# Antibody Fv mutations against a Parcubacteria EFTu-like domain

The target was the translation elongation factor EFTu-like domain-containing protein from the unclassified Parcubacteria group.

Target sequence: MNHQAEFEIQDVFYIEGRGVVVAGKLLSGELKPGMGTEINGKTSGVKSIEVFNRKADALRAGESAGILLSDVKKEDVSRGTILSF

Starting Fv: VH: EVQLQESGPSLVKPSQTLSLTCSVTGDSSTFRYWSWIRKFPGNKLEYMGYIFFNIETGYHPSLKSRISITRDTSKNQYYLQLNSVTTEDTATYYCASDYGVVWGAGTTVTVSS VL: DIVLTQSPATLSVTPGDSVSLSCRASQSVSSYLHWYQQKSHESPRLLIKYASTLLSGIPSRFSGSGSGTDFTLSINSVETEDFGMYFCQQASTKHVTFGGGTKLEIK

Modelled complex:
């Protein structure tokens, strides 16, 4: 498998008015807004990367963040899942 | 509306561990991290540390060796543990959402033998 | 470690006066500077976020300005309910710090 970034989901949140956030750690690669992943056969995109007190332009391996995902329901993601972008 | 309430002992002896609970009621889904802040006699505020979602903690450098912040999402509670307290830890302790969007009522803790 | 220096330490005024409270950072905090009010026997209350954004429910006589290292909280025509402590806070880094406070008191 070829992928640019791997993100481990440690918890899942729903933020009213904004959508689903997966909180966790980037295991490898570099993650940026606009990158996509496949969840249940549908493409989900990174809308924003939330770090302490601000949005980030990129997430590097070893760093933790909340990732706001597009086009996904909370029940479609779970703790322990590794998302490939 | 979100409300925060601290609970725990009001008196702790030197060298013991101070343990406080922050209970959150209302819709807290918009907050990303939770803070512990204390106010010393003389009106000095100190930011003690935070827990970001449930994936990262950060602590004041002077407290780093003896502080722990944890959460229990099933109970909607956050905890402060401060080990090896001295009289210099006498303060009013607050929990707060994010940097201080909503504050708890505060609980005064006296460290005395 | 980012040090916030608030001045003056105490400001004695008569209701109706207009005042400015200063907060100076030892290095740039961009606009990540927040202002809090704490009255006697109450918890701190957020007044101004991100240097200049007034929170809902805060009277319009309060305003904030500045960026980088020099910040001001202004109160136009102080009312008796405004007396108390005012703190600035920077949250530009994970090592969040507060200023020493300004006490606003009746002259």
């Amino acid at each position: 498998m070829n992928h640019q970034a791997e993100f481990e989901i440690q918890d899942v949140f729903y933020i009213e008015g904004r959508g689903v956030v997966v909180a966790g750690k980037l295991l490898s690669g570099e993650l940026k807004p606009g990158m996509g992943t496949e969840i249940n056969g549908k493409t989900s995109g990174v809308k924003s990367i939330e770090v302490f007190n601000r949005k980030a332009d990129a997430l590097r391996a070893g760093e933790s963040a909340g990732i706001l995902l597009s086009d996904v329901k909370k029940e479609d993601v779970s703790r322990g899942t590794i998302l490939s972008f | 509306e979100v409300q925060l309430q601290e609970s725990g002992p009001s008196l702790v002896k030197p060298s013991q561990t101070l343990s406080l609970t922050c209970s959150v009621t209302g819709d807290s889904s918009t907050f990303r991290y939770w803070s512990w802040i204390r106010k010393f006699p003389g009106n000095k505020l100190e930011y003690m540390g935070y827990i970001f979602f449930n994936i990262e903690t950060g602590y004041h450098p002077s407290l780093k060796s003896r502080i722990s912040i944890t959460r229990d999402t099933s109970k909607n509670q956050y905890y402060l543990q401060l080990n090896s307290v001295t009289t210099e830890d006498t303060a009013t302790y607050y929990c707060a959402s994010d940097y201080g969007v909503v504050w708890g009522a505060g609980t005064t803790v006296t460290v005395s033998s | 470690d980012i040090v916030l220096t608030q001045s003056p330490a105490t400001l004695s005024v008569t209701p109706g006066d207009s005042v400015s409270l200063s907060c100076r950072a030892s290095q740039s905090v961009s606009s990540y500077l927040h202002w809090y009010q704490q009255k006697s026997h109450e918890s701190p209350r957020l007044l101004i976020k991100y240097a200049s954004t007034l929170l809902s429910g805060i009277p319009s006589r309060f305003s904030g300005s500045g960026s980088g290292t020099d910040f001001t909280l202004s109160i136009n025509s102080v009312e008796t309910e405004d007396f108390g402590m005012y703190f600035c806070q920077q949250a530009s880094t994970k090592h969040v710090t507060f200023g020493g406070g300004t006490k606003l008191e009746i002259k």

All structures and binding effects here were predicted by computation, not measured in a laboratory. H: and L: mark the binder's heavy and light chains, unprefixed residues belong to the target, and each chain is numbered sequentially.

## H:T30→S / H:Y99→D

H:T30 in CDR-H1 grazed I15, and H:Y99 in CDR-H3 grazed N53. The pair was evaluated for binding, and the computed call was favorable. The serine still brushed I15 and the aspartate made no lasting contact, leaving the gain unexplained. This mutant became the parent sequence.

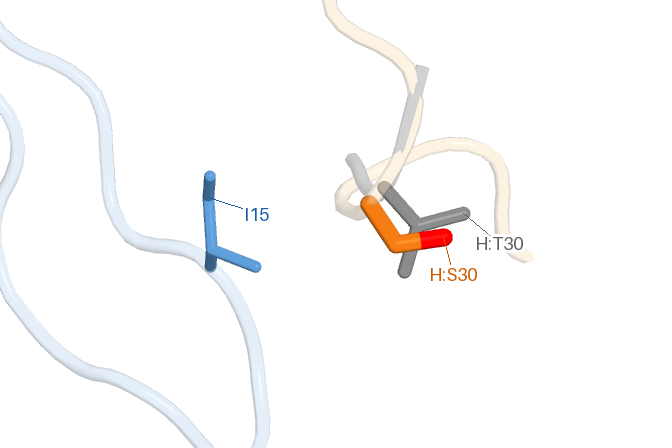
H:T30→S beside I15, with the old side chain in gray, the new one in orange and target residues in blue. Throughout, dashed lines are the polar contacts of just the one model drawn; the text goes by what most predictions agree on, which may be fewer bonds.

## H:Y33→S / H:Y50→P

Both tyrosines, in CDR-H1 and CDR-H2 respectively, rested against the target's F52. Adding these mutations was predicted to make binding much weaker. No reliable complex emerged, probably because two rings around F52 were gone, though proline may also have distorted the backbone.

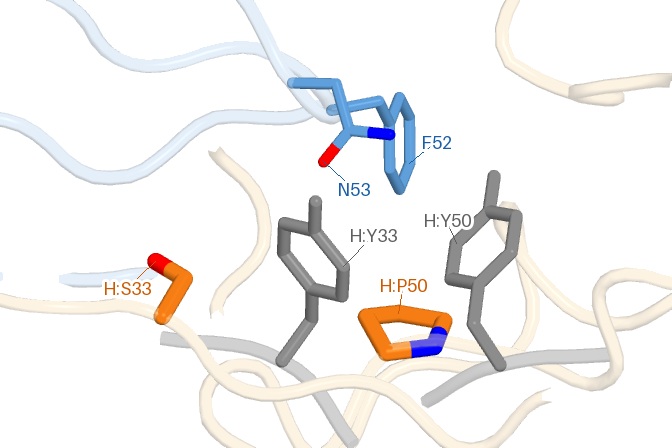
H:Y33→S / H:Y50→P near F52 and N53.

## H:Y50→V / H:F53→L

H:Y50 contacted F52, while H:F53 in CDR-H2 covered F13, V21 and A23. Predicted binding after the change was sharply reduced. The Fv could not be placed with confidence, suggesting that smaller aliphatic groups failed to replace the ring at one or both sites.

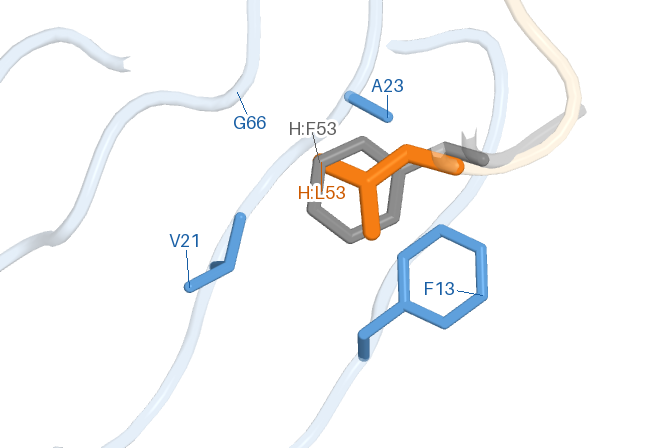
H:F53→L among F13, V21, A23 and G66.

## H:Y33→F / H:I55→T

H:Y33 lay against F52, and H:I55 in CDR-H2 against Q10, A23, G24, S64 and A65. In the prediction, this mutant came out far behind the parent sequence. Its binding mode was uncertain. Threonine keeps isoleucine's branching but is shorter and polar, so it may have covered that shallow patch poorly.

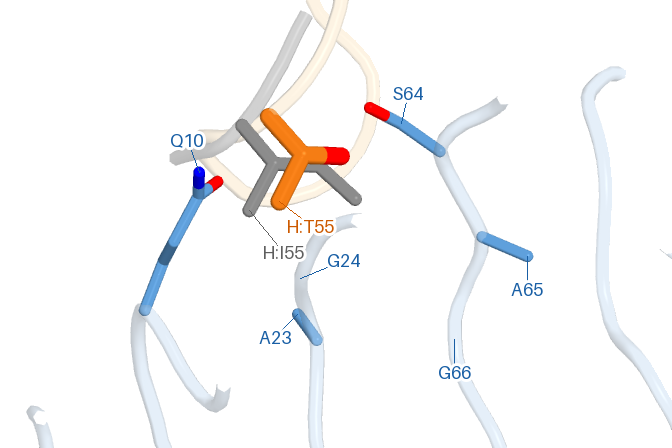
H:I55→T with Q10, A23, G24, S64, A65 and G66.

## H:R32→K / H:Y33→F

H:R32 in CDR-H1 formed a salt bridge with E50 but sat near the positive R18; H:Y33 touched F52. With both mutations introduced, the computed verdict was essentially no change, and the parent sequence stayed. Lysine, still near R18, met E50 without the bridge, and phenylalanine contacted F52 and N53. The tyrosine hydroxyl thus seemed dispensable, pointing to H:I55→T as the likelier cause of the previous loss.

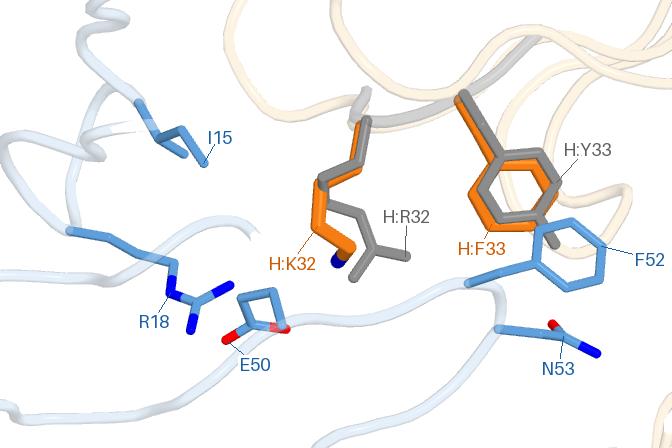
H:R32→K / H:Y33→F with I15, R18, E50, F52 and N53.

## H:D27→S / H:S29→G

In CDR-H1, H:D27 sat near the similarly charged E16, and H:S29 skimmed Y14, I15 and E16. The predicted effect on binding was favorable. The new serine had no persistent contact, and glycine brushed Y14 and E16. H:F53 gained I15 and H:N54 gained F13, although H:N54 lost its hydrogen bond to D11 and H:I55 lost G24. Relief of charge repulsion, a more flexible loop, or both may have helped. This became the parent sequence.

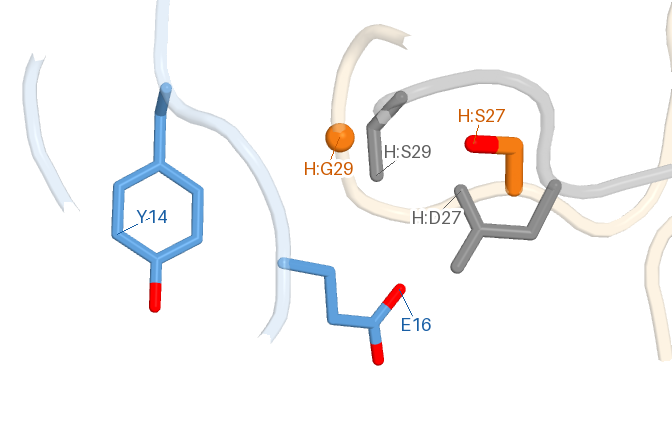
H:D27→S / H:S29→G beside Y14 and E16.

## H:S30→T / H:R32→L

H:S30 shared a backbone hydrogen bond with Y14, and H:R32 bridged to E50 near R18. These mutations were expected to leave binding about the same, and were not kept. Threonine only grazed I15 and E16, leucine leaned on E50, and H:N54 regained its bond to D11. Losing the salt bridge may have been offset by removing the repulsion with R18.

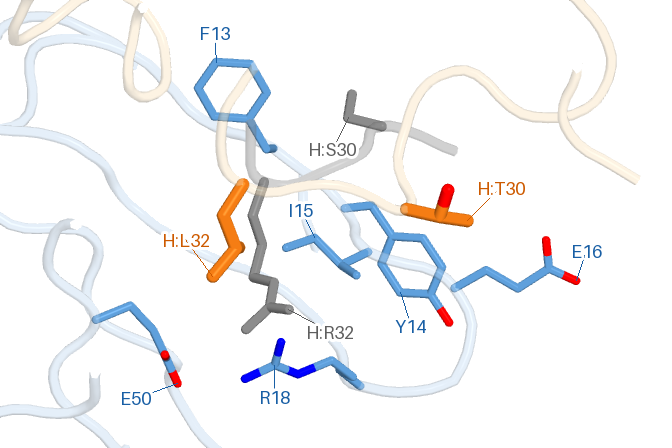
H:S30→T / H:R32→L with F13, Y14, I15, E16, R18 and E50.

## H:G29→Q / H:N54→W

H:G29 brushed Y14 and E16, and H:N54 in CDR-H2 rested on F13. Modelled binding afterwards was greatly reduced. Glutamine made only glancing contacts and tryptophan no stable ones. H:I55 traded A65 for G24, H:F52 lost E50, and H:F53 lost I15, suggesting that the added bulk shifted CDR-H2.

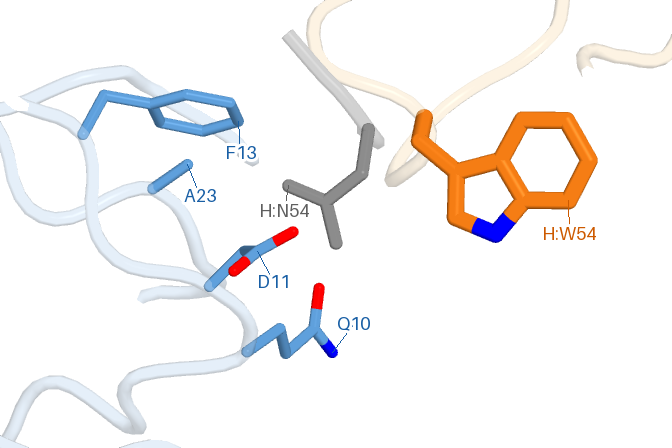
H:N54→W near Q10, D11, F13 and A23.

## H:F52→Y / L:Y32→F

H:F52 in CDR-H2 lay along E50, V51 and the target's own F52, while L:Y32 in CDR-L1 supported R54. This mutant was predicted to fall well behind the parent sequence. The new tyrosine kept its packing and hydrogen-bonded to the E50 and V51 backbone, but L:F32 only grazed N53 and R54, and H:N54 moved from F13 to D11. The new bonds may not have repaid the cost of burying a hydroxyl or of loosening the hold on R54.

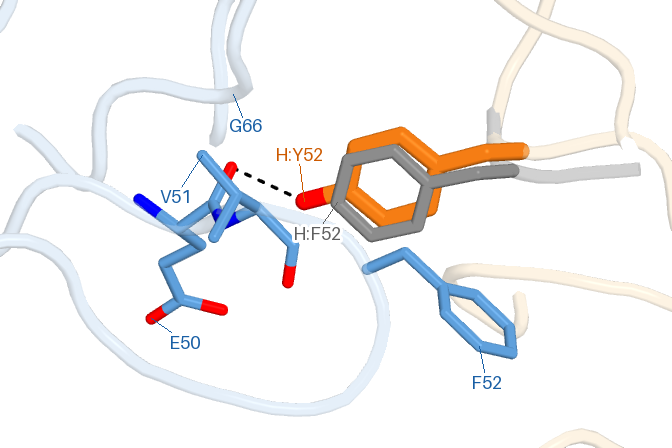
H:F52→Y with E50, V51, F52 and G66.

## H:N54→D / H:I55→N

H:N54 touched F13, and H:I55 covered Q10, A23, S64 and A65. The computed verdict on replacing them was severe impairment. No dependable complex was found. Aspartate may have been repelled by D11, while asparagine, like threonine earlier, put a polar group on a patch that seemed to prefer hydrocarbon.

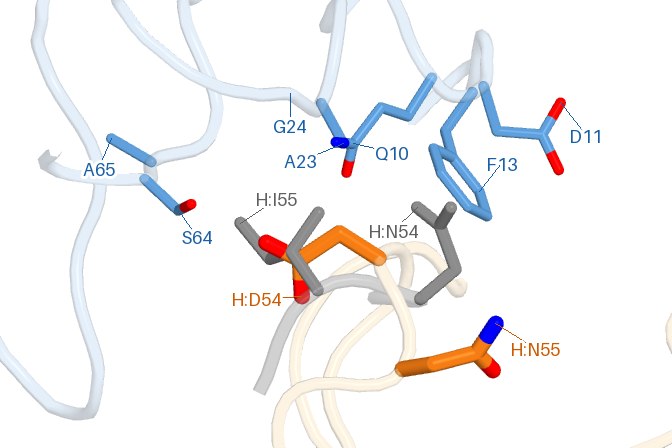
H:N54→D / H:I55→N, laid onto the earlier design's pose, with Q10, D11, F13, A23, G24, S64 and A65.

## H:F31→W / H:F52→H

H:F31 in CDR-H1 only just reached I15, whereas H:F52 lay across E50, V51 and F52. On evaluation, the predicted call was strongly unfavorable. The Fv had no well-defined placement. Histidine may have been too polar for this site, or tryptophan too large for the neighboring loop.

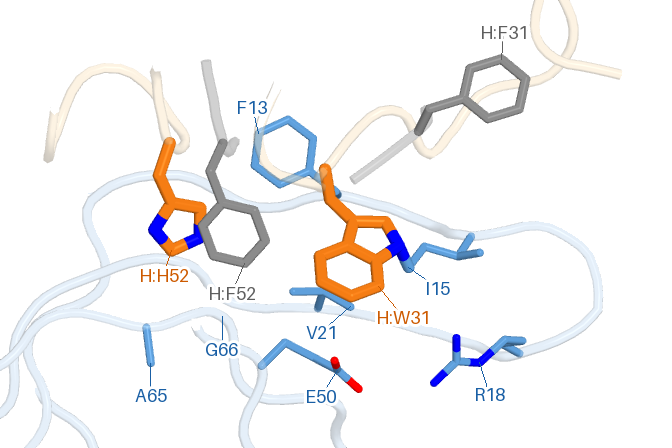
H:F31→W / H:F52→H with F13, I15, R18, V21, E50, A65 and G66.

## H:G29→L / H:S30→F

H:G29 skimmed Y14 and E16, and H:S30 bonded to Y14 backbone to backbone. Adding these mutations was expected to weaken binding greatly. The modelled complex was unreliable, plausibly because large side chains kept CDR-H1 from approaching the target's strand.

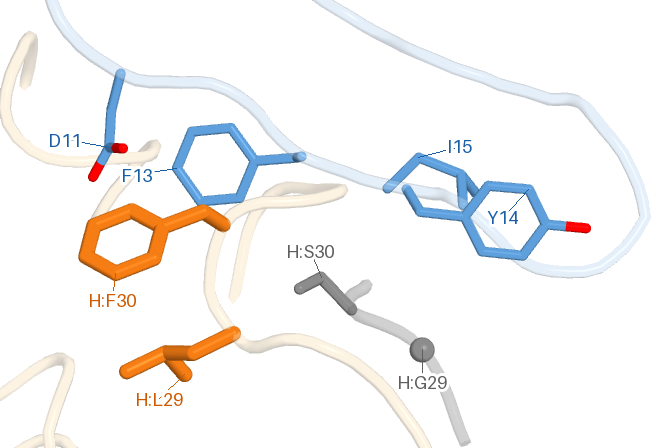
H:G29→L / H:S30→F, laid onto the earlier design's pose, with D11, F13, Y14 and I15.

## H:F31→D / L:T93→W

H:F31 grazed I15, and L:T93 in CDR-L3 grazed F52, N53 and R54. Predicted binding after the pair was reduced. Aspartate lost touch with the target and tryptophan added no firm contact, though H:N54 bonded to D11. These contacts explained little; H:F31 may have helped to support its own loop.

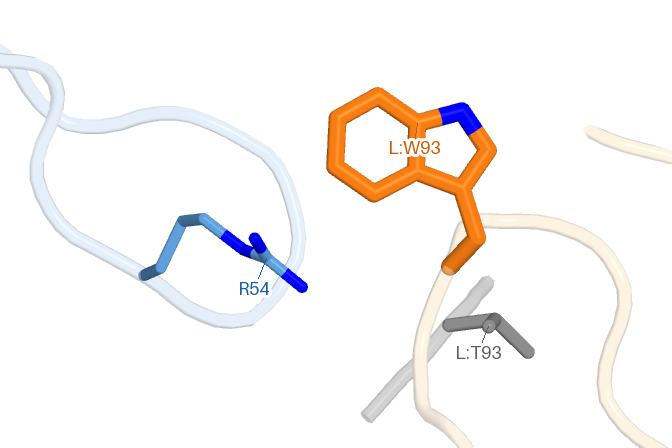
L:T93→W beside R54.

## H:F53→G / H:N54→Q

H:F53 now covered F13, I15, V21, A23 and G66, with H:N54 also on F13. The mutant came out far behind the parent sequence in the prediction. It had no trustworthy binding mode, most likely because glycine left this hydrophobic patch bare, although glutamine could have contributed.

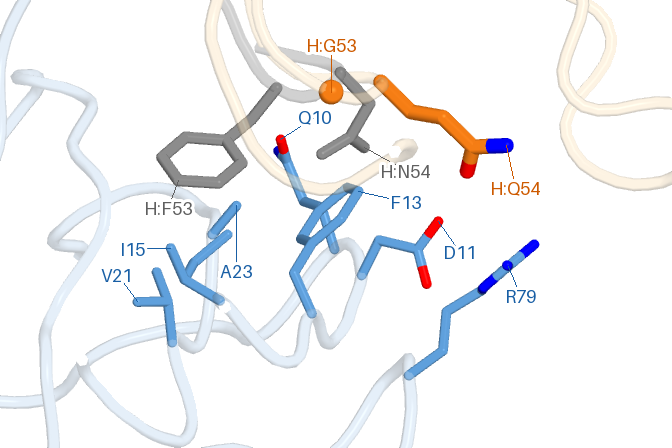
H:F53→G / H:N54→Q, laid onto the earlier design's pose, with Q10, D11, F13, I15, V21, A23 and R79.

## H:S30→K / H:N54→Y

H:S30 held the backbone bond to Y14, and H:N54 touched F13. With these mutations in place, the predicted verdict was major impairment. Lysine lost that bond and merely brushed I15. Tyrosine still met F13, but H:F53 lost I15 and H:I55 gained G24. Both shifts had also accompanied H:N54→W, hinting that a large ring here displaced the loop.

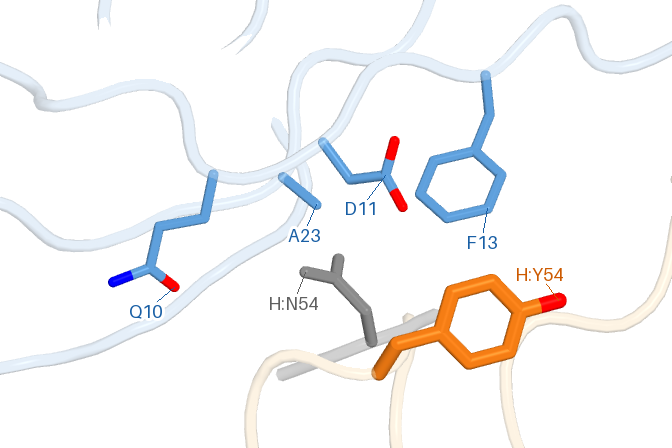
H:N54→Y near Q10, D11, F13 and A23.

## H:D98→E / L:S92→D

H:D98 in CDR-H3 had no lasting target contact, and L:S92 in CDR-L3 made a backbone hydrogen bond to R54. The computed call on binding was favorable. Glutamate, one methylene longer than aspartate, reached R18 to form a salt bridge. L:D92 kept the backbone bond and added a salt bridge to R54. Either or both charge pairs could explain the gain, and this mutant became the parent sequence.

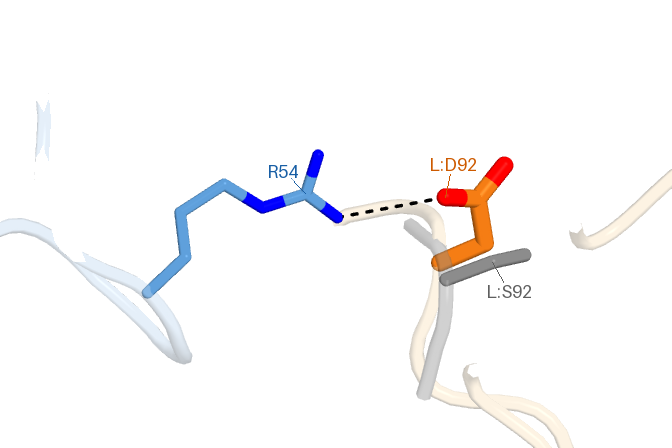
L:S92→D beside R54.

## H:Y50→D / L:Y50→S

H:Y50 rested on F52, and L:Y50 in CDR-L2 grazed N53. These mutations were predicted to make binding much weaker. Aspartate still touched F52, serine lost contact, and H:R32 no longer lay against R18. A carboxylate was probably a poor partner for the F52 ring, consistent with the losses when proline or valine replaced H:Y50.

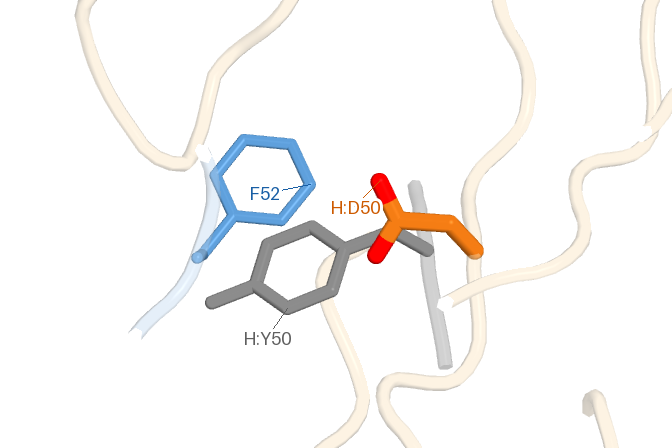
H:Y50→D beside F52.

## H:Y33→D / H:F52→Q

H:Y33 contacted F52 and hydrogen-bonded to N53, while H:F52 spanned E50, V51 and F52. Computed binding after the change was heavily reduced. No convincing complex formed, presumably because polar groups had replaced two rings enclosing the target's F52.

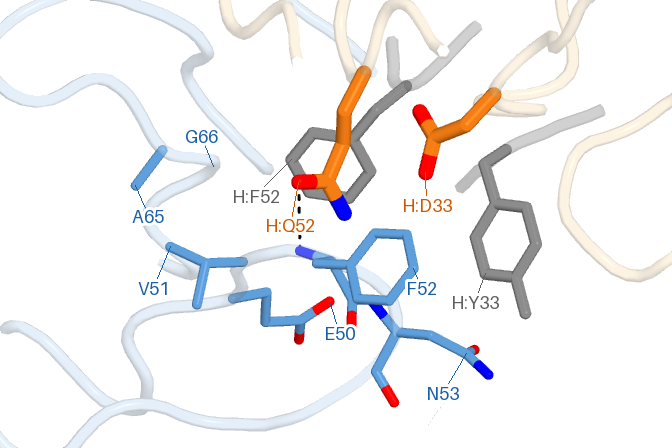
H:Y33→D / H:F52→Q with E50, V51, F52, N53, A65 and G66.

## Resulting design and target preferences

The best design carried H:D27→S / H:S29→G / H:T30→S / H:D98→E / H:Y99→D / L:S92→D. It was predicted to bind far better than the starting Fv, with a confidently modelled interface.

Final Fv: VH: EVQLQESGPSLVKPSQTLSLTCSVTGSSGSFRYWSWIRKFPGNKLEYMGYIFFNIETGYHPSLKSRISITRDTSKNQYYLQLNSVTTEDTATYYCASEDGVVWGAGTTVTVSS VL: DIVLTQSPATLSVTPGDSVSLSCRASQSVSSYLHWYQQKSHESPRLLIKYASTLLSGIPSRFSGSGSGTDFTLSINSVETEDFGMYFCQQADTKHVTFGGGTKLEIK

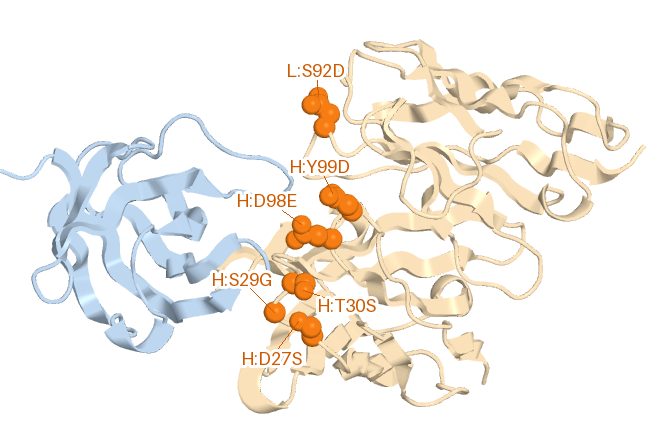
The whole final complex, with the target in pale blue, the binder in pale orange and side chains that differ from the start as orange spheres.

The predictions favored two hydrophobic anchors. The target's F52 was enclosed by aromatic H:Y33, H:Y50 and H:F52, helped by L:K94 and L:V96; phenylalanine also appeared acceptable at H:33. On the strands, the H:F53 ring covered F13, I15, V21, A23 and G66, beside nonpolar H:I55 on Q10, A23, S64 and A65.

Around these anchors, the models favored acids at H:98 and L:92 facing R18 and R54, small residues at H:29 and H:30, and a neutral serine at H:27, which ended up hydrogen-bonded to E16. L:Y32 supported R54 and the L:A91 backbone bonded to N53. H:32 seemed tolerant, and its salt bridge to E50 optional.

The predictions argued against shrinking the anchor residues or making them more polar, adding bulk at H:29 or H:30, and replacing H:N54. Since every mutant carried two mutations, these preferences for individual positions remained inferences.